Reading side-chain swaps in a minibinder for an MqsA family antitoxin

The target is a type II toxin-antitoxin system MqsA family antitoxin from Chloroflexota, possibly a single domain of it: MTGKLGKGSRCPLCGGRLEWGTATIPFVLPDTVVLVKEVPAEVCQSCHEPYLTGQAVDHITDLLNRLRGLRAEVLIFSYAQFASTAQPIVAAESP

Starting binder: MLKLYKDKDGNYAVYSKKYDIYIMMDANGVVELSKKEAEKMFKENGEFIGEFKSYVAALQAVLA

Here is the predicted structure of the unmutated complex.
């Protein structure tokens, strides 16, 4: 088991080392700007690009879809505000 | 530039030709794939989405 001790993935943009951290990601919708803060991500220590899990992307996708059409100027969310609400104990979505 | 792919489970992967690095983002976080793993993933289960200047740019284009 030699490949996992203290080893992170390489950043595809610059080849730098990725480490777990958080990021803030802005999304510009037609009528609203949405800032999502404290998103868990692997963050490149050289160029600072974040790489999100599929689960994080799914949570953000659901949030943005629910916010479409709102007449707000700017909305700011912490990831935990909607991710913990959106992730019940169920392991998978219904058949 | 990064090429963005999406698997059948909704997970994203990116490829950098400049560095020949394949990264998959799944429930276990961010995992670099070997070339062999990436070719299997992209050909069997992947959908090519587009090419972007960064992963954040890709998310902004796809999700917003």
């Amino acid at each position: 088991m030699t490949g996992k001790l203290g080893k992170g993935s390489r950043c595809p943009l610059c080849g730098g080392r990725l480490e777990w951290g958080t990021a803030t990601i802005p999304f510009v919708l037609p009528d609203t700007v949405v800032l999502v803060k404290e998103v868990p991500a692997e963050v490149c220590q050289s160029c600072h690009e974040p790489y999100l899990t599929g689960q994080a992307v799914d949570h953000i996708t659901d949030l943005l879809n629910r916010l479409r059409g709102l007449r707000a100027e700017v909305l700011i969310f912490s990831y935990a505000q909607f991710a913990s609400t959106a992730q019940p104990i169920v392991a998978a979505e219904s058949p | 530039m990064l090429k963005l792919y999406k698997d059948k489970d909704g997970n994203y992967a990116v490829y950098s030709k400049k560095y020949d690095i394949y990264i998959m983002m799944d429930a276990n976080g961010v995992v670099e794939l070997s070339k062999k793993e990436a070719e299997k993933m992209f050909k069997e289960n992947g959908e090519f989405i587009g090419e972007f200047k960064s992963y954040v740019a890709a998310l902004q284009a796809v999700l917003a």

All structures and binding effects here are model predictions, not experimental findings.

Design 1. Assuming the binder acquires V30R and E32Y, the complex is predicted to be less stable. On the binder's fourth strand, Val30 rests against target Glu42 and Tyr51, while Glu32 forms a salt bridge and a hydrogen bond with target Arg10. Neither replacement keeps a steady contact. Giving up both close packing and a charge pair probably explains the drop, and the starting binder remains the baseline.

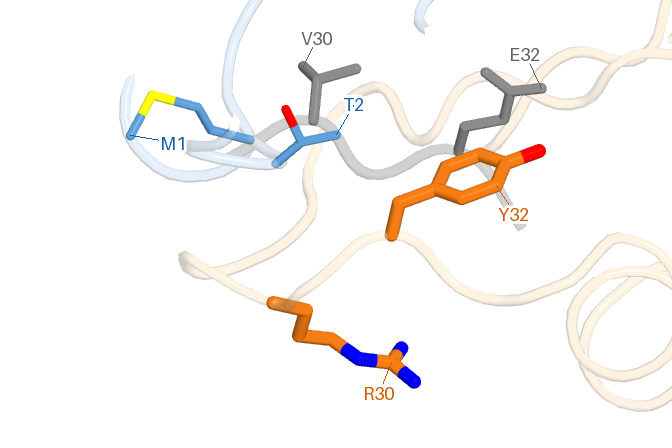
V30R and E32Y with target Met1 and Thr2, the old binder overlaid on the new pose; old side chains are gray, new ones orange and target residues blue. Each close-up shows one of several predicted models, with close polar atoms joined by dashes; only those that persist from model to model count as bonds in the text.

Design 2. Should N11L and S16W be adopted, the target is expected to be held far more weakly. Both sit on the binder's second strand, where Asn11 has no steady contact but Ser16 nestles against target Pro12 and hydrogen-bonds to its backbone. The variant finds no reliable binding position, plausibly because tryptophan cannot fit where a small hydroxyl group does.

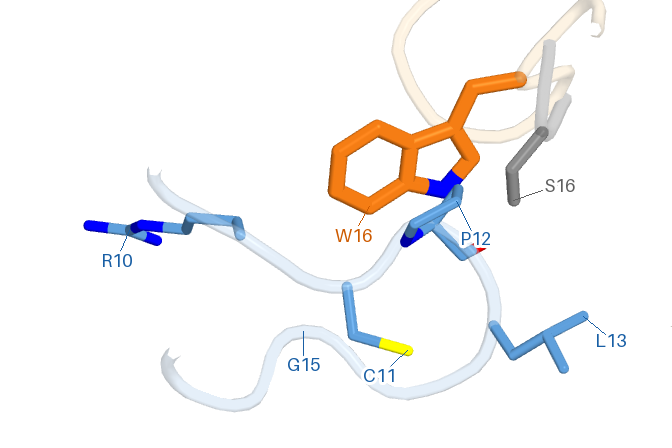
S16W with target Arg10, Cys11, Pro12, Leu13 and Gly15.

Design 3. The S16I, S54V form of the binder has a much weaker predicted grip. Again, no convincing complex emerges. Binder Ser16 hydrogen-bonds to target Pro12, and Ser54, in the loop before the binder's second helix, to target Glu49. Purely hydrocarbon side chains can supply neither bond, though the two losses cannot be weighed separately.

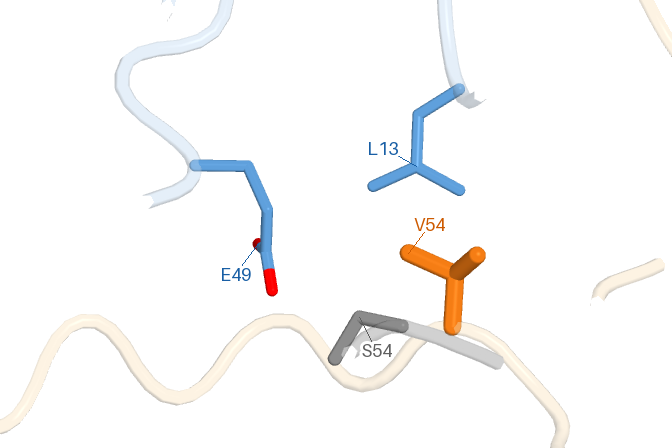
S54V with target Leu13 and Glu49, the variant overlaid on the earlier pose.

Design 4. With I23L and N28E, the modelled complex becomes more stable. On the binder's third strand, Ile23 reaches only target Pro12, whereas Leu23 also meets Leu18 and Tyr51. Leucine branches farther from the backbone, which may suit this hydrophobic patch. Binder loop position 28 only grazes the target either way, so the leucine is the likelier contributor. Both swaps enter the baseline.

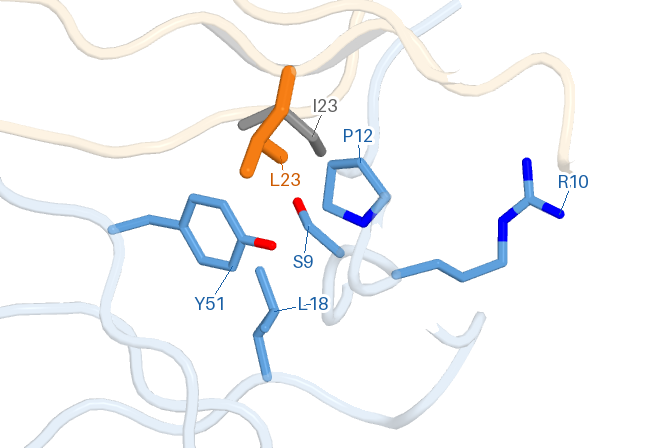
I23L with target Pro12, Leu18 and Tyr51.

Design 5. Should the binder take on A27S and Q60N, it is predicted to hold the target about equally tightly. Its loop position 27 stays peripheral. On its second helix, Asn60 keeps the glutamine's contacts with target Pro26 and Phe27 and adds a hydrogen bond to the Val28 backbone. Binder Leu63 meanwhile trades target Phe27 for Thr61. The changes seem to balance, and neither swap is kept.

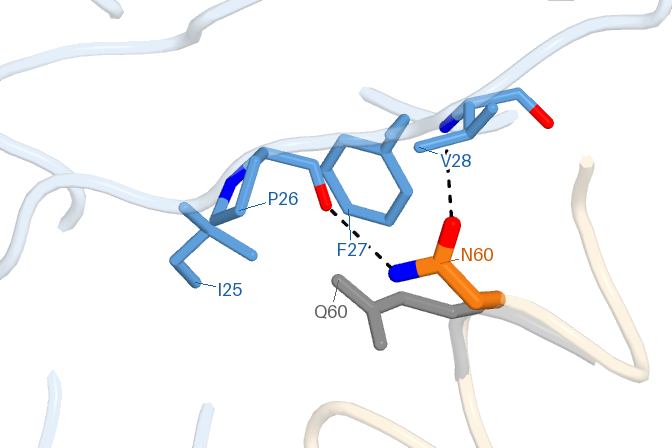
Q60N with target Ile25, Pro26, Phe27 and Val28.

Design 6. The E28N, G29E form grips the target about as tightly as the baseline in the model. These binder positions, where a loop enters the fourth strand, only brush target Thr53 before and after, with Asn28 also skimming Gln55. Such marginal contacts probably leave room for different side chains. The baseline stands.

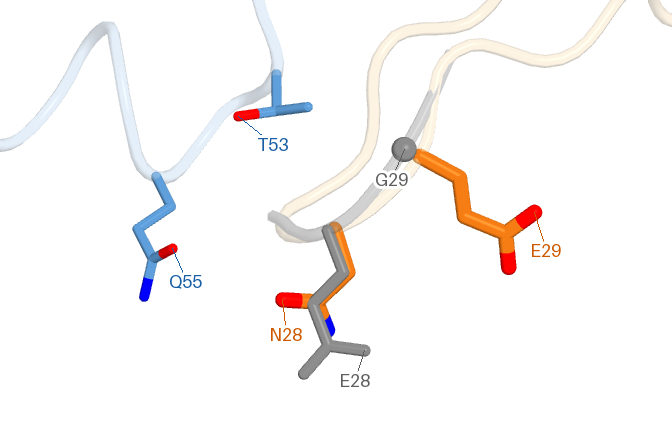
E28N and G29E with target Thr53 and Gln55.

Design 7. Assuming V14I and I21P go in, the predicted complex is far less stable. Binder Val14 and Ile21, on neighboring strands, both lie against target Pro12, and Ile21 also against Arg10. The variant has no dependable pose. Proline lacks the backbone NH used in strand pairing, so it may disturb the sheet that presents these residues.

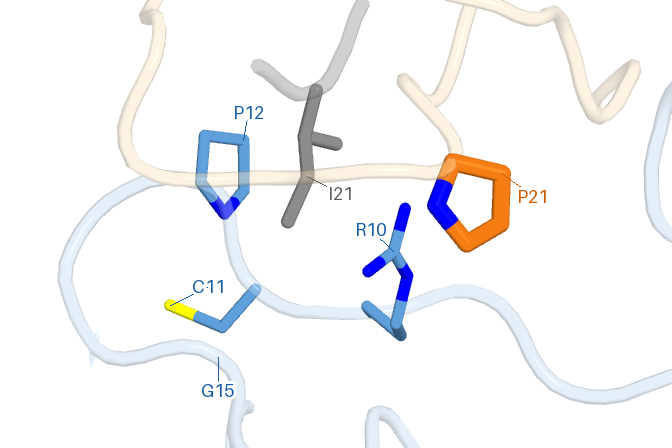
I21P with target Arg10, Cys11, Pro12 and Gly15, the variant overlaid on the earlier pose.

Design 8. If M25W and L63Q are adopted, the computed hold on the target is much weaker. On the binder's third strand, Met25 covers target Tyr51 and Leu52, but Trp25 meets only Thr53. Near the binder's C-terminus, Gln63 gains contacts with target Thr61 and Leu64 while giving up the leucine's contact with Val57. Binder Val14 and Leu23 lose packing too, suggesting that the rigid tryptophan or polar glutamine unsettles the wider fit.

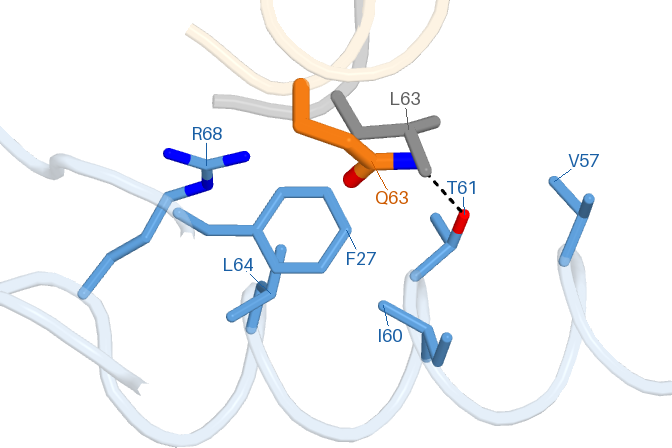
L63Q with target Phe27, Val57, Thr61, Leu64 and Arg68.

Design 9. The V14I, L63A form is predicted to grip less tightly. Binder Ile14 keeps target Pro12 and adds Tyr51, so it can be accommodated, which points toward the proline in design 7. Binder Ala63, however, hardly reaches the target, losing the leucine's packing against Phe27 and Val57 and its backbone hydrogen bond to Arg68. That truncation is the likelier cost.

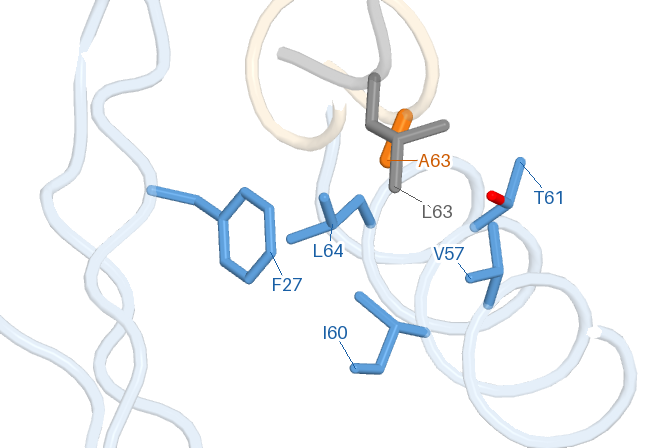
L63A with target Phe27, Val57, Thr61 and Leu64.

Design 10. Assuming the binder acquires V31I and S54E, the complex is expected to be far less stable. Position 31, on the binder's fourth strand, loses only a glancing contact with target Ser9. Binder Glu54 loses the serine's hydrogen bond to target Glu49, and the two negative charges may repel. The pose shifts, breaking the binder's contacts with target Val57 and Pro26.

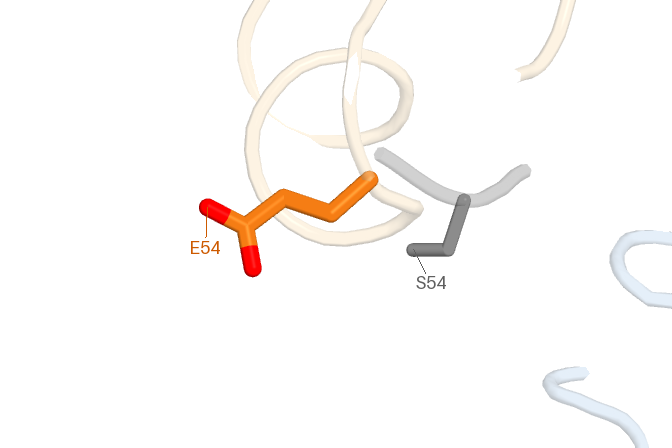
S54E, with the old binder overlaid on the new pose and no target residue near enough to draw.

Design 11. Should S16T, I21F, L23E and A27L be adopted, the target is predicted to be held far more weakly. Binder Thr16 still touches target Pro12 but loses the hydrogen bond, while Phe21 and Glu23 make no lasting contact and Leu27 remains marginal. A carboxylate seems poorly suited to the patch formed by target Pro12, Leu18 and Tyr51, although no single swap can be blamed.

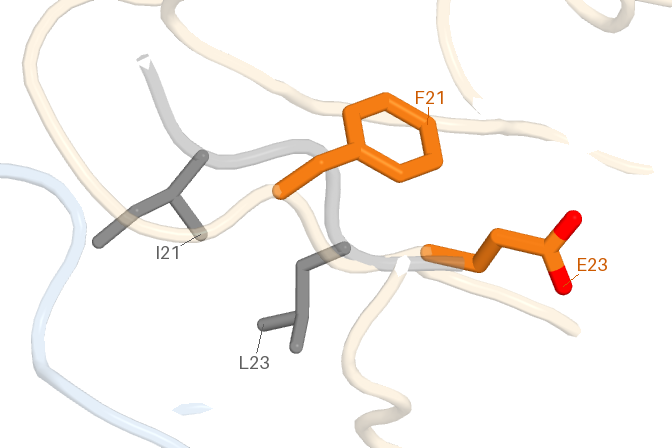
L23E and I21F, with the old binder overlaid on the new pose and no target residue near enough to draw.

Design 12. The D26L, E28N, G29E, Q60N form grips more tightly in the prediction. Binder Asn60 again adds a hydrogen bond to the target's Val28 backbone, while positions 28 and 29 stay peripheral. Those swaps appeared in the neutral designs 5 and 6, leaving D26L as the newcomer. Yet position 26, on the binder's third strand, keeps the same backbone bond to target Gly54, so its contacts don't explain the gain. Elsewhere, binder Val30 picks up target Thr53, and binder Val56 picks up target Ile25. The whole set joins the baseline.

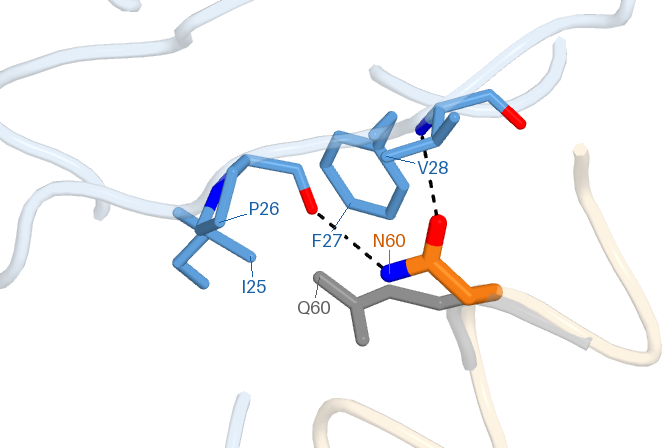
Q60N with target Ile25, Pro26, Phe27 and Val28.

Design 13. With K43V and S54T, the computed complex is about as stable as before. Position 43, on the binder's first helix, has no steady target contact in either form. Binder Ser54 now only skims target Leu13 and Glu49, and Thr54 packs against both. Threonine may be tolerated because it remains small and keeps a hydroxyl. Neither swap is carried forward.

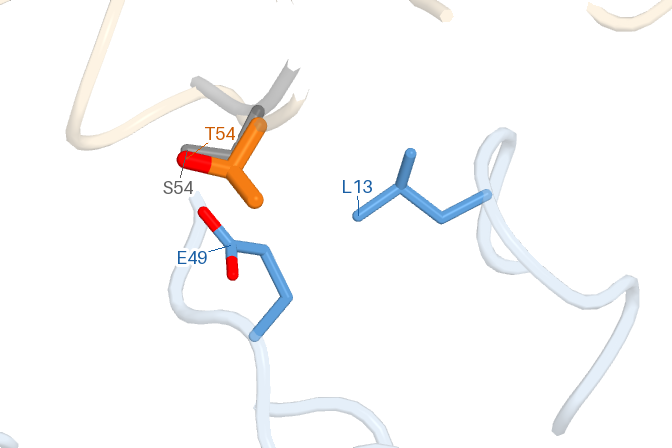
S54T with target Leu13 and Glu49.

Design 14. Should Y55L and L63W be made in the binder's second helix, the modelled hold is far weaker. Binder Leu55 keeps target Tyr51 but loses the tyrosine's packing against Leu52 and its backbone bond to Glu49. Binder Trp63 spreads beyond target Val57 onto Phe27, Ile60, Thr61 and Leu64, while binder Leu59 loses target Leu52. Extra contact at the helix tip apparently does not make up for a poorer fit farther in.

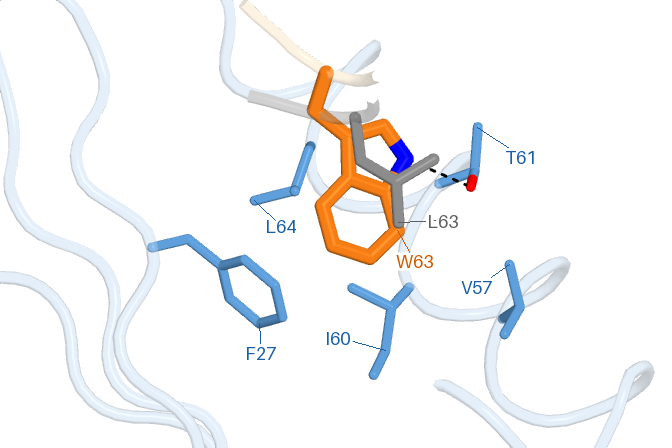
L63W with target Phe27, Val57, Ile60, Thr61 and Leu64.

Design 15. The L23I, A27N, E29R, N60D form has a far weaker predicted grip. No credible pose remains. Binder Asp60 cannot donate side-chain hydrogen bonds to the backbone of target Pro26 and Val28 as asparagine can. Binder Ile23 may give back the packing gained in design 4, but the starting binder docks with it, so it is unlikely to be the whole cause. The roles of the other swaps are unresolved.

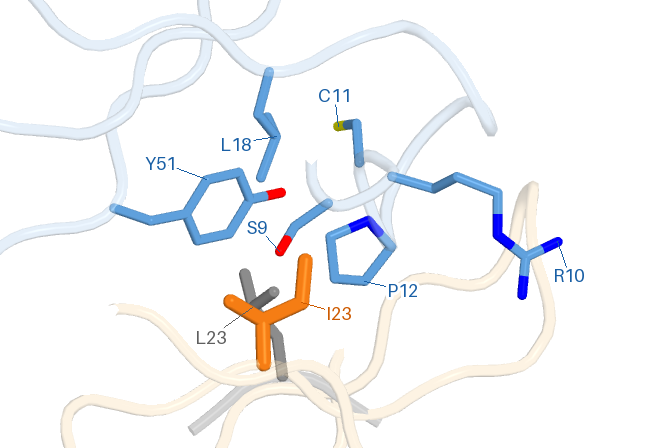
L23I with target Pro12, Leu18 and Tyr51, the variant overlaid on the earlier pose.

Design 16. Assuming the binder acquires Y22W and A27S, the complex is predicted to be more stable. Position 22, on the binder's third strand, has no steady target contact before or after, and Ser27 keeps the alanine's backbone hydrogen bond to target Gln55. Binder Val14 gains target Tyr51, hinting at a subtle repositioning, but the swapped residues' own contacts offer no explanation. Both swaps enter the baseline.

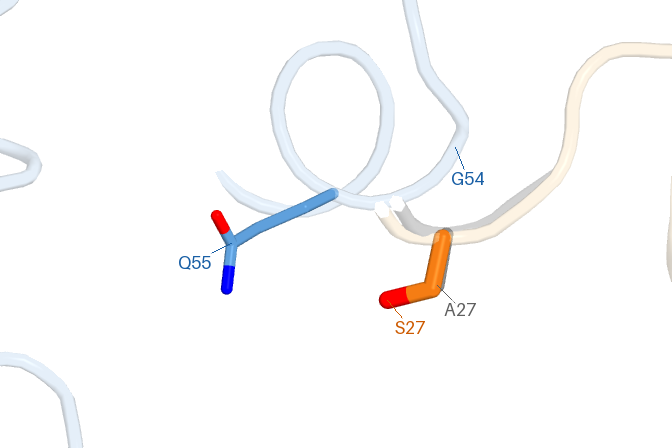
A27S with target Gly54 and Gln55.

Design 17. If L2E and L63R are adopted, the target is expected to be held much more weakly. Leu2, on the binder's first strand, covers target Pro12 and Leu13, while binder Leu63 lies against target Val57. The variant fails to settle into a reliable pose, plausibly because both hydrophobic contacts now involve charged groups that are costly to bury.

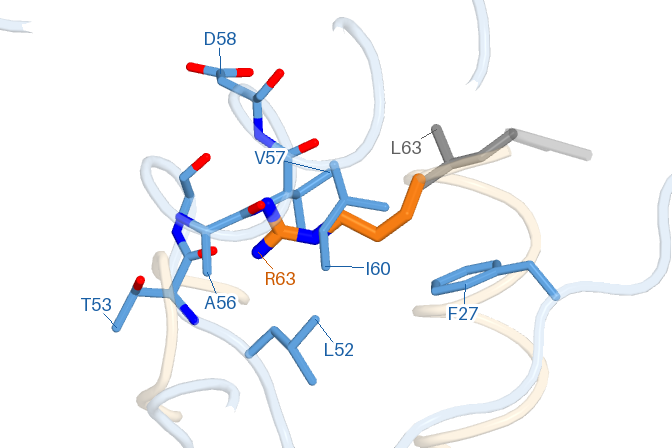
L63R with target Phe27, Val57, Asp58 and Ile60, the variant overlaid on the earlier pose.

Design 18. The L2F, I21F, E32Y, L63R form is predicted to grip far less tightly. It too lacks a trustworthy pose. The binder's new phenylalanines may crowd target Pro12, its Tyr32 cannot form the salt bridge with target Arg10, and its Arg63 brings charge toward target Val57. Any of these could contribute.

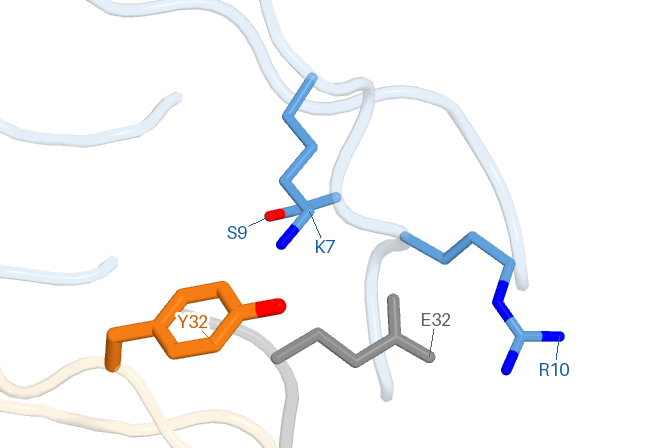
E32Y with target Lys7, Ser9 and Arg10, the variant overlaid on the earlier pose.

The best overall is design 16, which has a confidently modelled interface and is predicted to bind far better than the start. It carries Y22W, I23L, D26L, A27S, G29E and Q60N, with position 28 back at asparagine.

Final binder: MLKLYKDKDGNYAVYSKKYDIWLMMLSNEVVELSKKEAEKMFKENGEFIGEFKSYVAALNAVLA

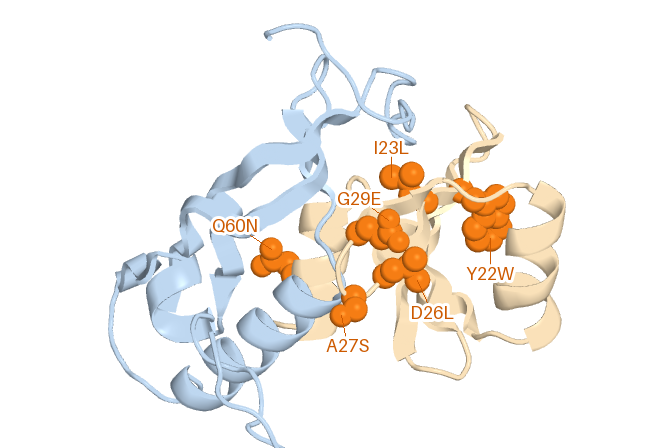
The final complex, with the target pale blue, the binder pale orange and side chains that differ from the start as orange spheres.

Because the swaps come in groups, what this target wants is an inference. Around its Pro12 loop, the predictions favor aliphatic binder residues at 2, 21 and 23, particularly Leu23, along with a small hydrogen-bonding Ser16 and an acidic Glu32 for target Arg10. Across target Tyr51, Leu52 and Val57, they favor keeping binder Met25, Val30, Tyr55, Leu59 and Leu63. They also favor an amide at binder position 60 for the target backbone around Pro26, and serine or threonine at binder position 54 beside target Glu49. Binder positions 26 and 27 contribute through backbone hydrogen bonds, while 28 and 29 allow some variety.

The predictions argue against charges on the hydrophobic patches, proline in the binder's sheet, larger side chains at 16, aromatics at 21 or 25, and acids at 54 or 60. Every design that replaces binder Leu63 fares worse, even when the replacement touches more of the target.